The starting design was a 74-residue minibinder of four helices, set against an SHSP domain-containing protein from Trypanosomatidae, a relative of the small heat shock proteins.

Target sequence: MFTSIFSSRSRGSWIPPIDIIDQDSNFTMIMDLPEVKKEDLKVYTERSNIVCISGNRYRSKQDEDLKDLLIVAERGYGRFERCFELPTSIDDSSVKASFRNQILRVVVPKEASKDVNPSASIKIE

Starting binder: QESKAPYFPLYFANFEYQLQRYGDVDHALAAFKLALRRLGDEGEAFARYVLEKTKDYSEEERRIVREAIRRAFQ

Predicted structure:
């Protein structure tokens, strides 16, 4: 039995689902992050064209106390990190991120500055 | 004119997710077709990209990849 290794950069024990929408002037990234606290959630850029999202999904204390009684466990929990190489350079100062109702939205403009940092953290509203 | 090869990593990320999440030809095929709708005449280049990126996957996964590609070009 083989465990596949992702060639796109996804790490951790949970891989949250994402949509990436290619619009005229931007990409919009929409990620479902149930039971993730905003304080544990990070959005950052790498090498001028990579957007990364990381954090942790915790069971509630009540559900953790019942863990040994699980007989089906598909929800997925733990650390996650997903990184996406976009086809354009990113101006990190123009990236907008918001986390509301357990959904993270990241808007990445397609036109980027020629002078970008190797990486940057994005404020999540 | 402009190559869409810079989009290949995004389309592959979707394909890889569907393959890992569901492990069947139908989901892999749907992901591949989504990419083909956007890639125009670069679909074969993307197929080669996917085959190279998945060359070290398990035999079962590689079988699914090849079948999804084959059905996508029928």
């Amino acid at each position: 039995m083989f465990t596949s290794i992702f060639s796109s950069r996804s790490r951790g024990s949970w891989i949250p689902p994402i949509d990436i929408i290619d619009q005229d002037s931007n990409f919009t990234m929409i990620m479902d992050l149930p039971e993730v606290k905003k304080e544990d959630l990070k959005v950052y850029t790498e090498r001028s064209n990579i957007v990364c999202i990381s954090g942790n999904r915790y069971r509630s204390k009540q559900d953790e106390d019942l863990k040994d009684l699980l007989i089906v466990a598909e929800r997925g929990y733990g650390r996650f990190e997903r990184c996406f190489e976009l086809p354009t350079s990113i101006d990190d100062s123009s990236v907008k991120a918001s986390f509301r109702n357990q959904i993270l939205r990241v808007v990445v403009p397609k036109e980027a500055s020629k002078d970008v940092n190797p990486s940057a953290s994005i404020k999540i509203e | 004119q402009e190559s869409k090869a810079p989009y290949f990593p995004l389309y592959f990320a979707n394909f890889e997710y569907q393959l890992q999440r569901y492990g069947d030809v139908d989901h892999a095929l749907a992901a591949f077709k989504l990419a083909l709708r956007r890639l125009g005449d670069e679909g074969e280049a993307f197929a080669r990209y996917v085959l190279e990126k998945t060359k070290d996957y398990s035999e079962e996964e590689r079988r699914i990849v090849r079948e999804a590609i084959r059905r996508a070009f029928q």

All structures and binding effects described here were calculated, and none was measured.

The binder's first helix made most of the contacts. Its Pro6, Pro9, Leu10 and Ala13 lay along the target's Phe84 to Pro87, while its Tyr7 hydrogen-bonded to target Asp22 and rested against target Phe27 and Pro87. Binder Tyr17 covered target Ile15 and Pro17, and binder Phe12, Glu16 and Gln20 met the target's Phe6 to Ser8. From other helices, binder Arg38 formed a salt bridge with target Asp22, and binder Lys53 touched target Ser7.

## Step 1

Versus the starting design, Y11L+R21V+F73M was predicted to bind better, and it became the running best. None of these binder positions, two in helix 1 and one in helix 4, held a steady target contact before or after. Binder Tyr17, however, gained packing against target Arg82. The benefit may have come indirectly, through the seating of helix 1, and could not be assigned to any one mutation.

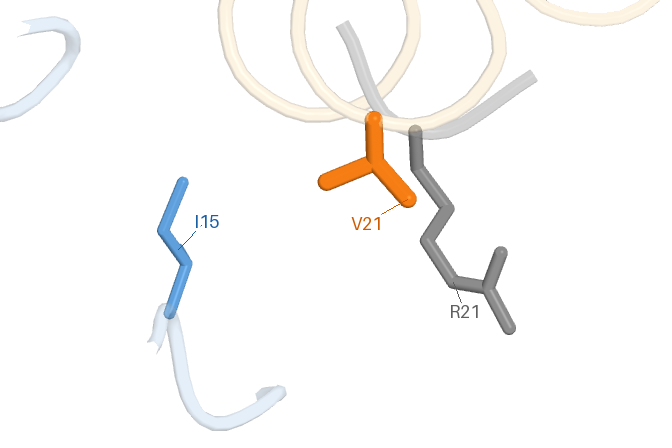
R21V near target Ile15, with the old side chain in gray, the new one in orange and the target in blue. In every panel, a dashed line is a polar contact in that particular model; the text follows the consensus of the predictions, so the two can differ.

## Step 2

Following L10I+V21F+D56L, the complex showed impaired predicted binding, and the variant was dropped. Binder Leu10 had reached target Ile20, Phe84 and Leu86, whereas isoleucine missed Leu86. Isoleucine branches closer to the backbone, so it may have fitted this hydrophobic patch less well. Binder Phe21 and Leu56 found no lasting partner. The binder's Tyr7, Ala13 and Arg38 also lost their packing on target Phe27, Phe84 and Asp22, respectively.

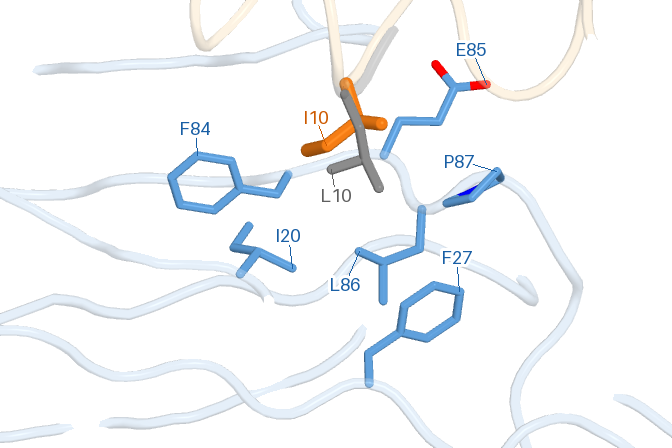
L10I among target Ile20, Phe27 and Phe84 to Pro87.

## Step 3

P6V+A13Y+D56P was computed to be strongly unfavorable and was discarded. The variant had no reliable placement on the target, leaving only the old contacts to interpret. Binder Pro6 had rested on target Pro87, Ala13 had sat against target Phe84, and Asp56, in a loop, had just grazed target Phe2. An alanine facing the target often leaves little spare room, so crowding by tyrosine was one plausible cause.

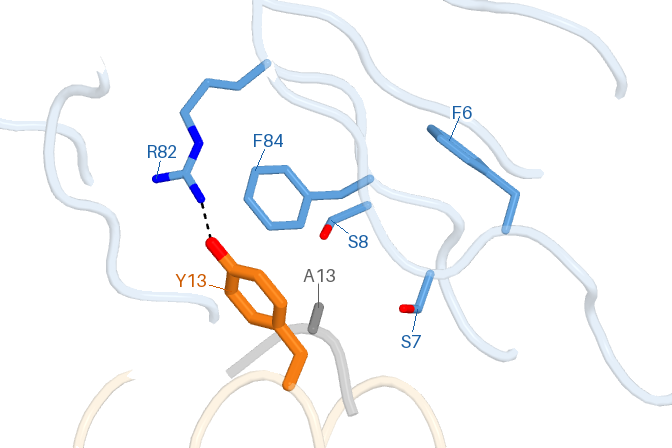
A13Y beside target Phe6 to Ser8, Arg82 and Phe84.

## Step 4

Versus the running best, Y7R+Q20A was predicted to bind far worse and was not kept. No dependable complex emerged. Binder Tyr7 had combined a hydrogen bond to target Asp22 with packing on Asp22, Phe27 and Pro87. Arginine can pair with aspartate in principle, but it may have been a poor substitute for the flat ring. Shortening binder Gln20 also removed a side chain that had been lying on target Ile15.

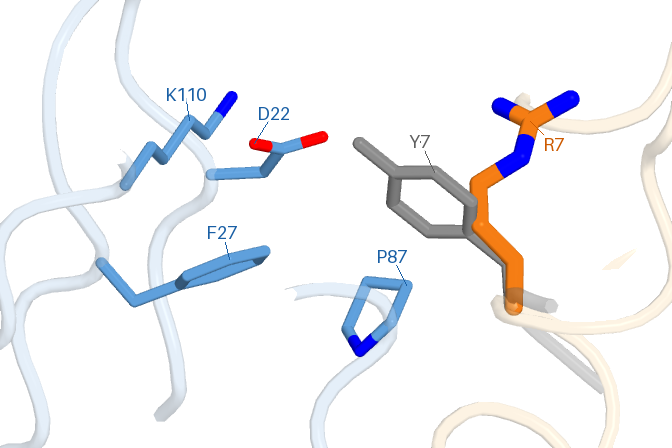
Y7R laid onto the earlier design's pose, with target Asp22, Phe27, Pro87 and Lys110.

## Step 5

Following A13R+E16G, modelled binding was severely impaired, and the running best stayed. The binder's position became uncertain. Arginine put a long, charged side chain where binder Ala13 had met target Phe84. Glycine removed the side chain with which binder Glu16 had touched target Phe6, and it also tends to destabilize a helix. Either change could have been responsible.

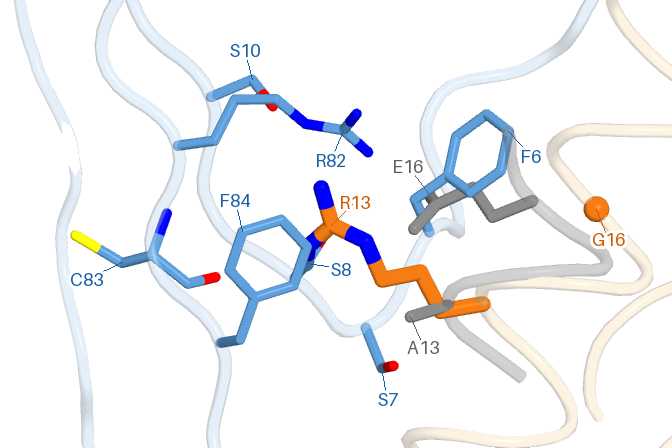
A13R+E16G with nearby target residues, including Phe6, Ser8, Arg82 and Phe84.

## Step 6

L34F was favorable in the prediction and was carried forward. Neither leucine nor phenylalanine at this helix 2 position made steady contact with the target. The interface actually lost packing between binder Tyr7 and target Phe27, binder Tyr17 and target Arg82, and binder Arg38 and target Asp22. The contacts therefore did not explain the gain, although the larger ring might have improved packing within the binder.

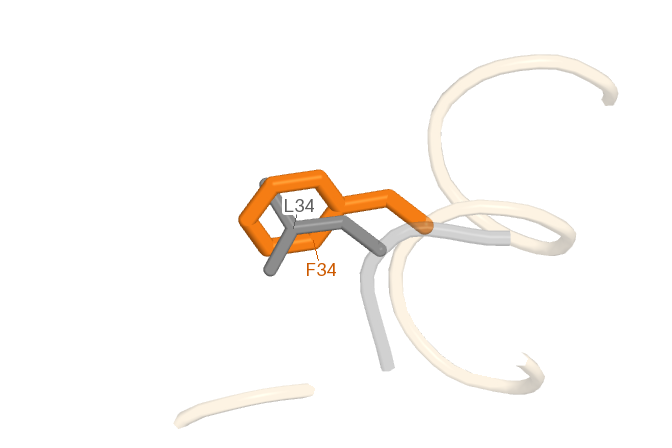
L34F, with no target residue close enough to be drawn.

## Step 7

Versus the running best, P6V+L10M+Q20L was expected to bind much more weakly and was rejected. It gave no trustworthy binding arrangement. The mutations disturbed helix 1 at both ends: binder Pro6 had lain on target Pro87, Leu10 on target Phe84, Leu86 and Pro87, and Gln20 on target Ile15. All the replacements were hydrophobic, which suggested that nonpolar character alone was not enough here.

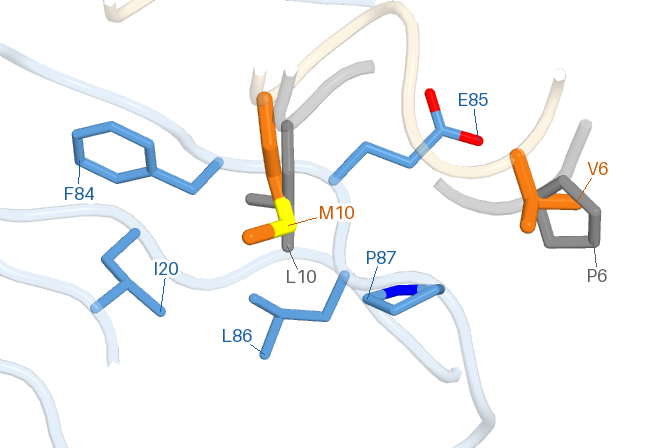
L10M+P6V facing target Ile20 and Phe84 to Pro87.

## Step 8

Following Y17F+K53R+E61M, predicted binding fell sharply, and the variant was set aside. Binder Phe17 kept the tyrosine's packing on target Ile15 and Pro17. Binder Arg53 in helix 3 and Met61 in helix 4 even added contacts, with target Ser7 and Phe2 respectively, where their predecessors had held none. Binder Glu16 lost its hydrogen bond to target Ser8, but the contacts did not readily account for so large a decline.

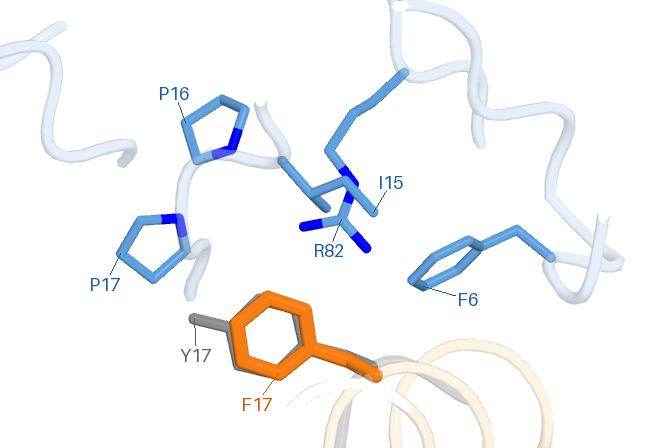
Y17F beside target Phe6, Ile15, Pro16, Pro17 and Arg82.

## Step 9

Y7D was computed to be highly unfavorable and was not retained. This single mutation was enough to leave the binder without a credible position, giving direct evidence that Tyr7 mattered. The tyrosine had hydrogen-bonded to target Asp22 and packed against both Asp22 and Pro87. Aspartate probably failed in two ways, removing the ring and bringing a negative charge toward another negative charge.

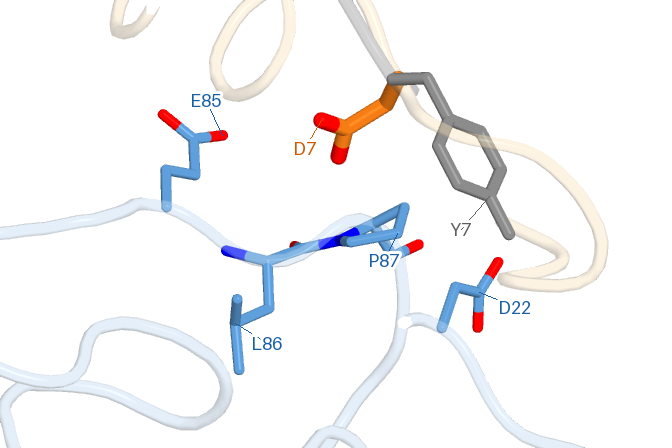
Y7D laid onto the earlier design's pose, with target Asp22 and Glu85 to Pro87.

## Step 10

Versus the running best, K53L+E61V was predicted to bind worse and was left behind. Neither original binder residue had a steady target partner at this stage. Leu53 only brushed target Ile5, and Val61 made no lasting contact. The interface offered no clear explanation, though exchanging two charged, helix-friendly residues for nonpolar ones may have cost the binder something while burying little target surface.

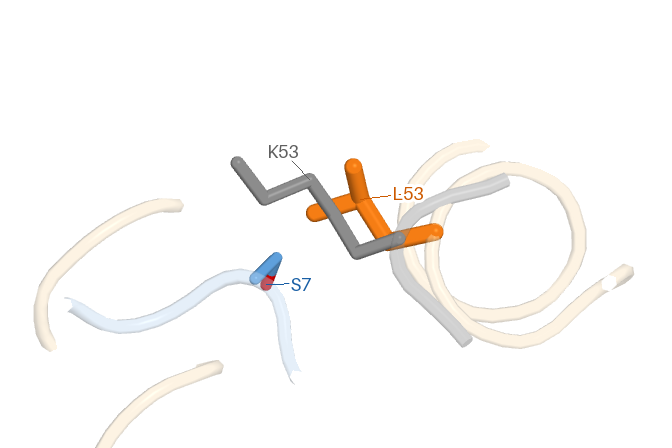
K53L near target Ser7.

## Step 11

Following Y7M+E61A, the complex showed greatly impaired binding in the model, so the running best was unchanged. The binder could not be placed with confidence. Its Glu61 had no steady contact to lose, which made position 7 the likelier cause. Methionine avoided the charge of aspartate, but offered neither a ring for target Pro87 nor a hydroxyl for target Asp22.

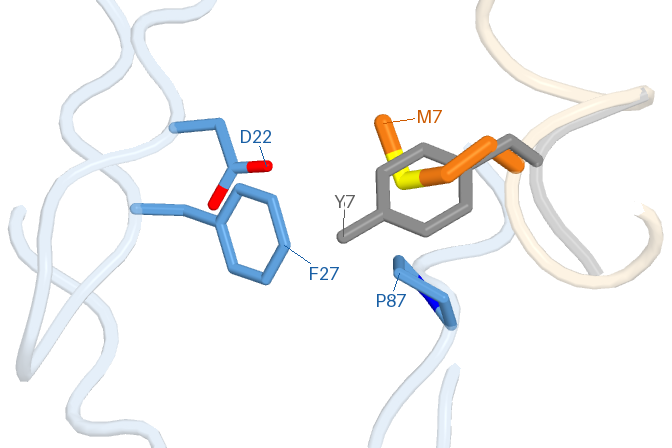
Y7M beside target Asp22, Phe27 and Pro87.

## Step 12

E16D+A28V was predicted to be favorable and became the running best. Binder Glu16 had hydrogen-bonded to target Ser8, whereas the shorter aspartate kept the negative charge but only skimmed that serine. Position 28, in binder helix 2, had no stable target contact as alanine or valine. No new interaction explained the improvement, but the Ser8 hydrogen bond appeared to be dispensable.

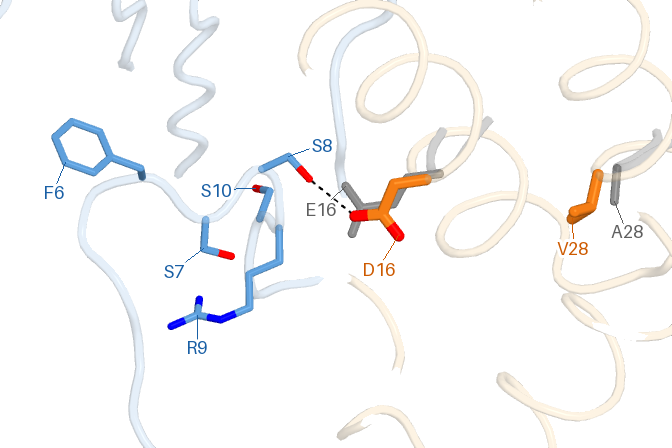
E16D+A28V, with target Phe6 to Ser10.

## Step 13

Versus the running best, P6R+L10W+D56N was modelled as binding far worse and was discarded. No convincing complex was obtained. Tryptophan may have been too large for the space binder Leu10 had occupied against target Phe84, Leu86 and Pro87. Arginine also replaced the compact binder Pro6 on target Pro87 with a flexible, charged chain. Binder Asp56 had held no steady contact and was a less obvious suspect.

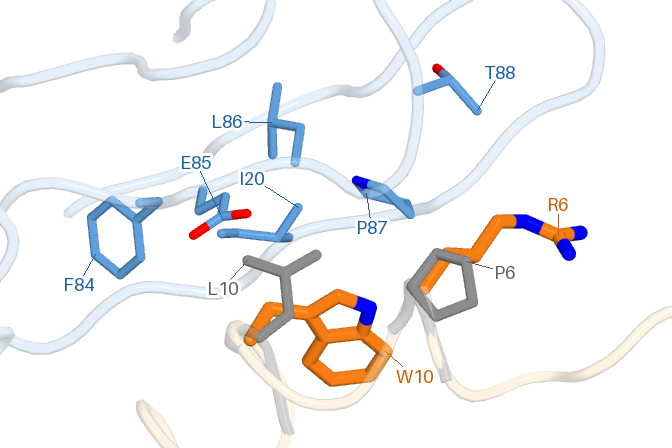
L10W+P6R laid onto the earlier design's pose, with target Ile20 and Phe84 to Thr88.

## Step 14

Following Y7R+Q20A, now applied to the updated running best, predicted binding was again heavily impaired, and the pair was dropped. As in step 4, no reliable arrangement emerged. Binder Tyr7 had still been engaging target Asp22 and Pro87, and binder Gln20 target Ile15. The mutations accepted in the meantime did not compensate for replacing them.

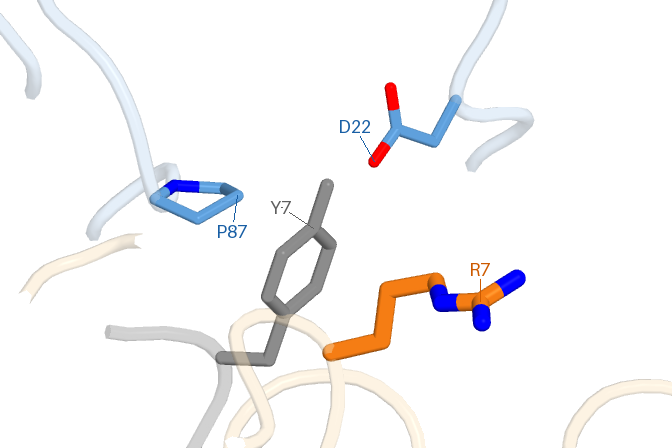
Y7R next to target Asp22 and Pro87.

## Step 15

Q1G+Q18N was computed to be favorable and was carried forward. Neither the binder's first residue nor position 18 in helix 1 held a target contact before or after. Yet a network appeared around target Arg9: binder Gln20 hydrogen-bonded to it, Tyr57 packed against it, and Glu61 formed a salt bridge with it. Gripping this loop arginine plausibly explained the gain, although how the mutations brought it about was unclear.

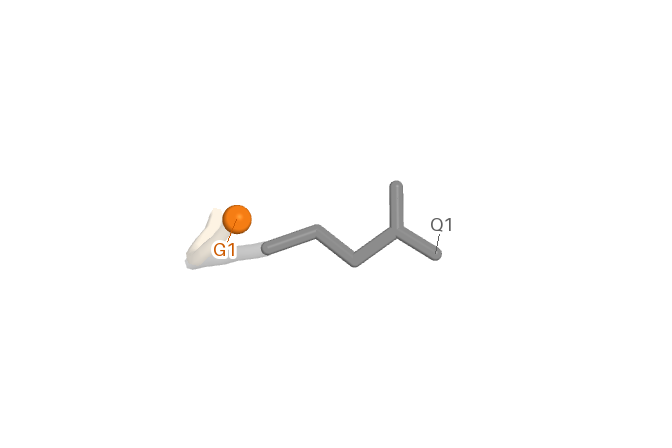
Q1G, with no target residue near enough to be shown.

## Step 16

Versus the running best, L10F+D16N was predicted to bind far worse and was rejected. The binder's placement was again doubtful. Its Asp16 had by now formed a salt bridge with target Arg9, which neutral asparagine could not preserve. Phenylalanine also put a rigid, bulkier ring where binder Leu10 had fitted against target Phe84 and Leu86. Both changes could have contributed.

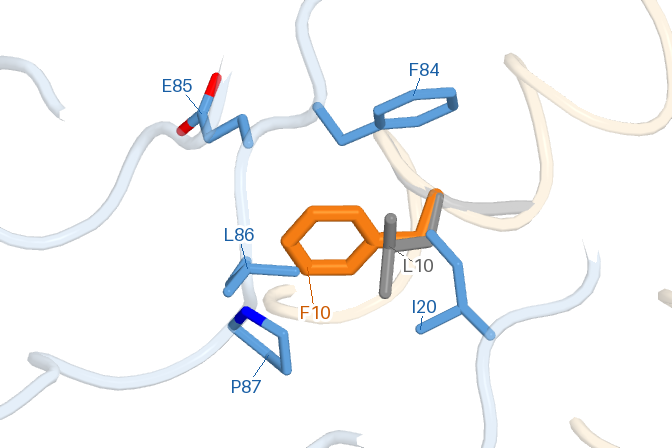
L10F laid onto the earlier design's pose, with target Ile20 and Phe84 to Pro87.

## Step 17

Following P6V+L19E+Q20Y, the complex showed impaired predicted binding, and the running best stood. Binder Glu19 made a salt bridge with target Arg9, which leucine had hardly touched. Binder Tyr20 kept the packing on target Arg9 and Ile15 and added Phe6, but lost the glutamine's hydrogen bond to Arg9. The binder shifted, and its Val21 lost contact with target Ile15, changes that may have outweighed the new salt bridge. Binder Val6 still rested on target Pro87, suggesting that P6V alone had not caused the large losses in steps 3 and 7.

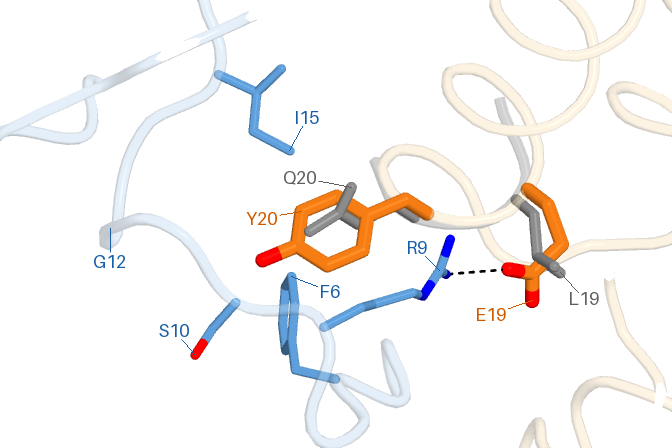
Q20Y+L19E with target Phe6, Arg9, Ser10, Gly12 and Ile15.

## The resulting design

The best design overall came from step 15 and carried Q1G+Y11L+E16D+Q18N+R21V+A28V+L34F+F73M. It was predicted to bind far better than the start, with a confidently modelled interface.

Final binder: GESKAPYFPLLFANFDYNLQVYGDVDHVLAAFKFALRRLGDEGEAFARYVLEKTKDYSEEERRIVREAIRRAMQ

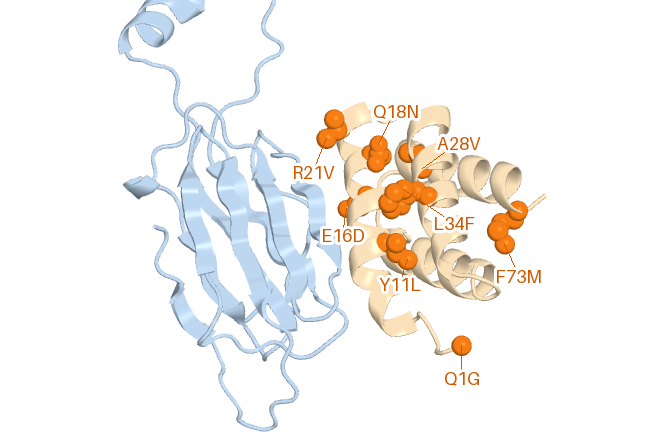
The final complex, with the target in pale blue, the binder in pale orange and the side chains that differ from the start as orange spheres.

## What the target favored

The predictions favored a binder whose first helix kept a close fit across the target's strands and adjoining loops. The clearest preference was for tyrosine at binder position 7, offering a hydroxyl to target Asp22 and a ring to Pro87. Leucine appeared to suit binder position 10 against target Phe84 and Leu86, and small alanine suited position 13 against Phe84, although both were only changed alongside other residues. Binder Pro6 and Pro9 completed this surface on target Pro87 and Glu85.

At the helix's other end, the favored design covered target Ile15 with binder Tyr17, Gln20 and Val21, the tyrosine also reaching Pro17. It surrounded target Arg9 with negative charges at binder positions 16 and 61, a hydrogen-bonding glutamine at 20 and an aromatic ring at 57.

The predictions argued against replacing binder Tyr7, enlarging positions 10 or 13, or removing the charges and hydrogen bond around target Arg9. Extra contacts with the target's Phe2 to Ser7 did not by themselves signal progress. Most accepted mutations lay outside direct contact, so the computed gains favored preserving the helix 1 anchors while varying the residues around them.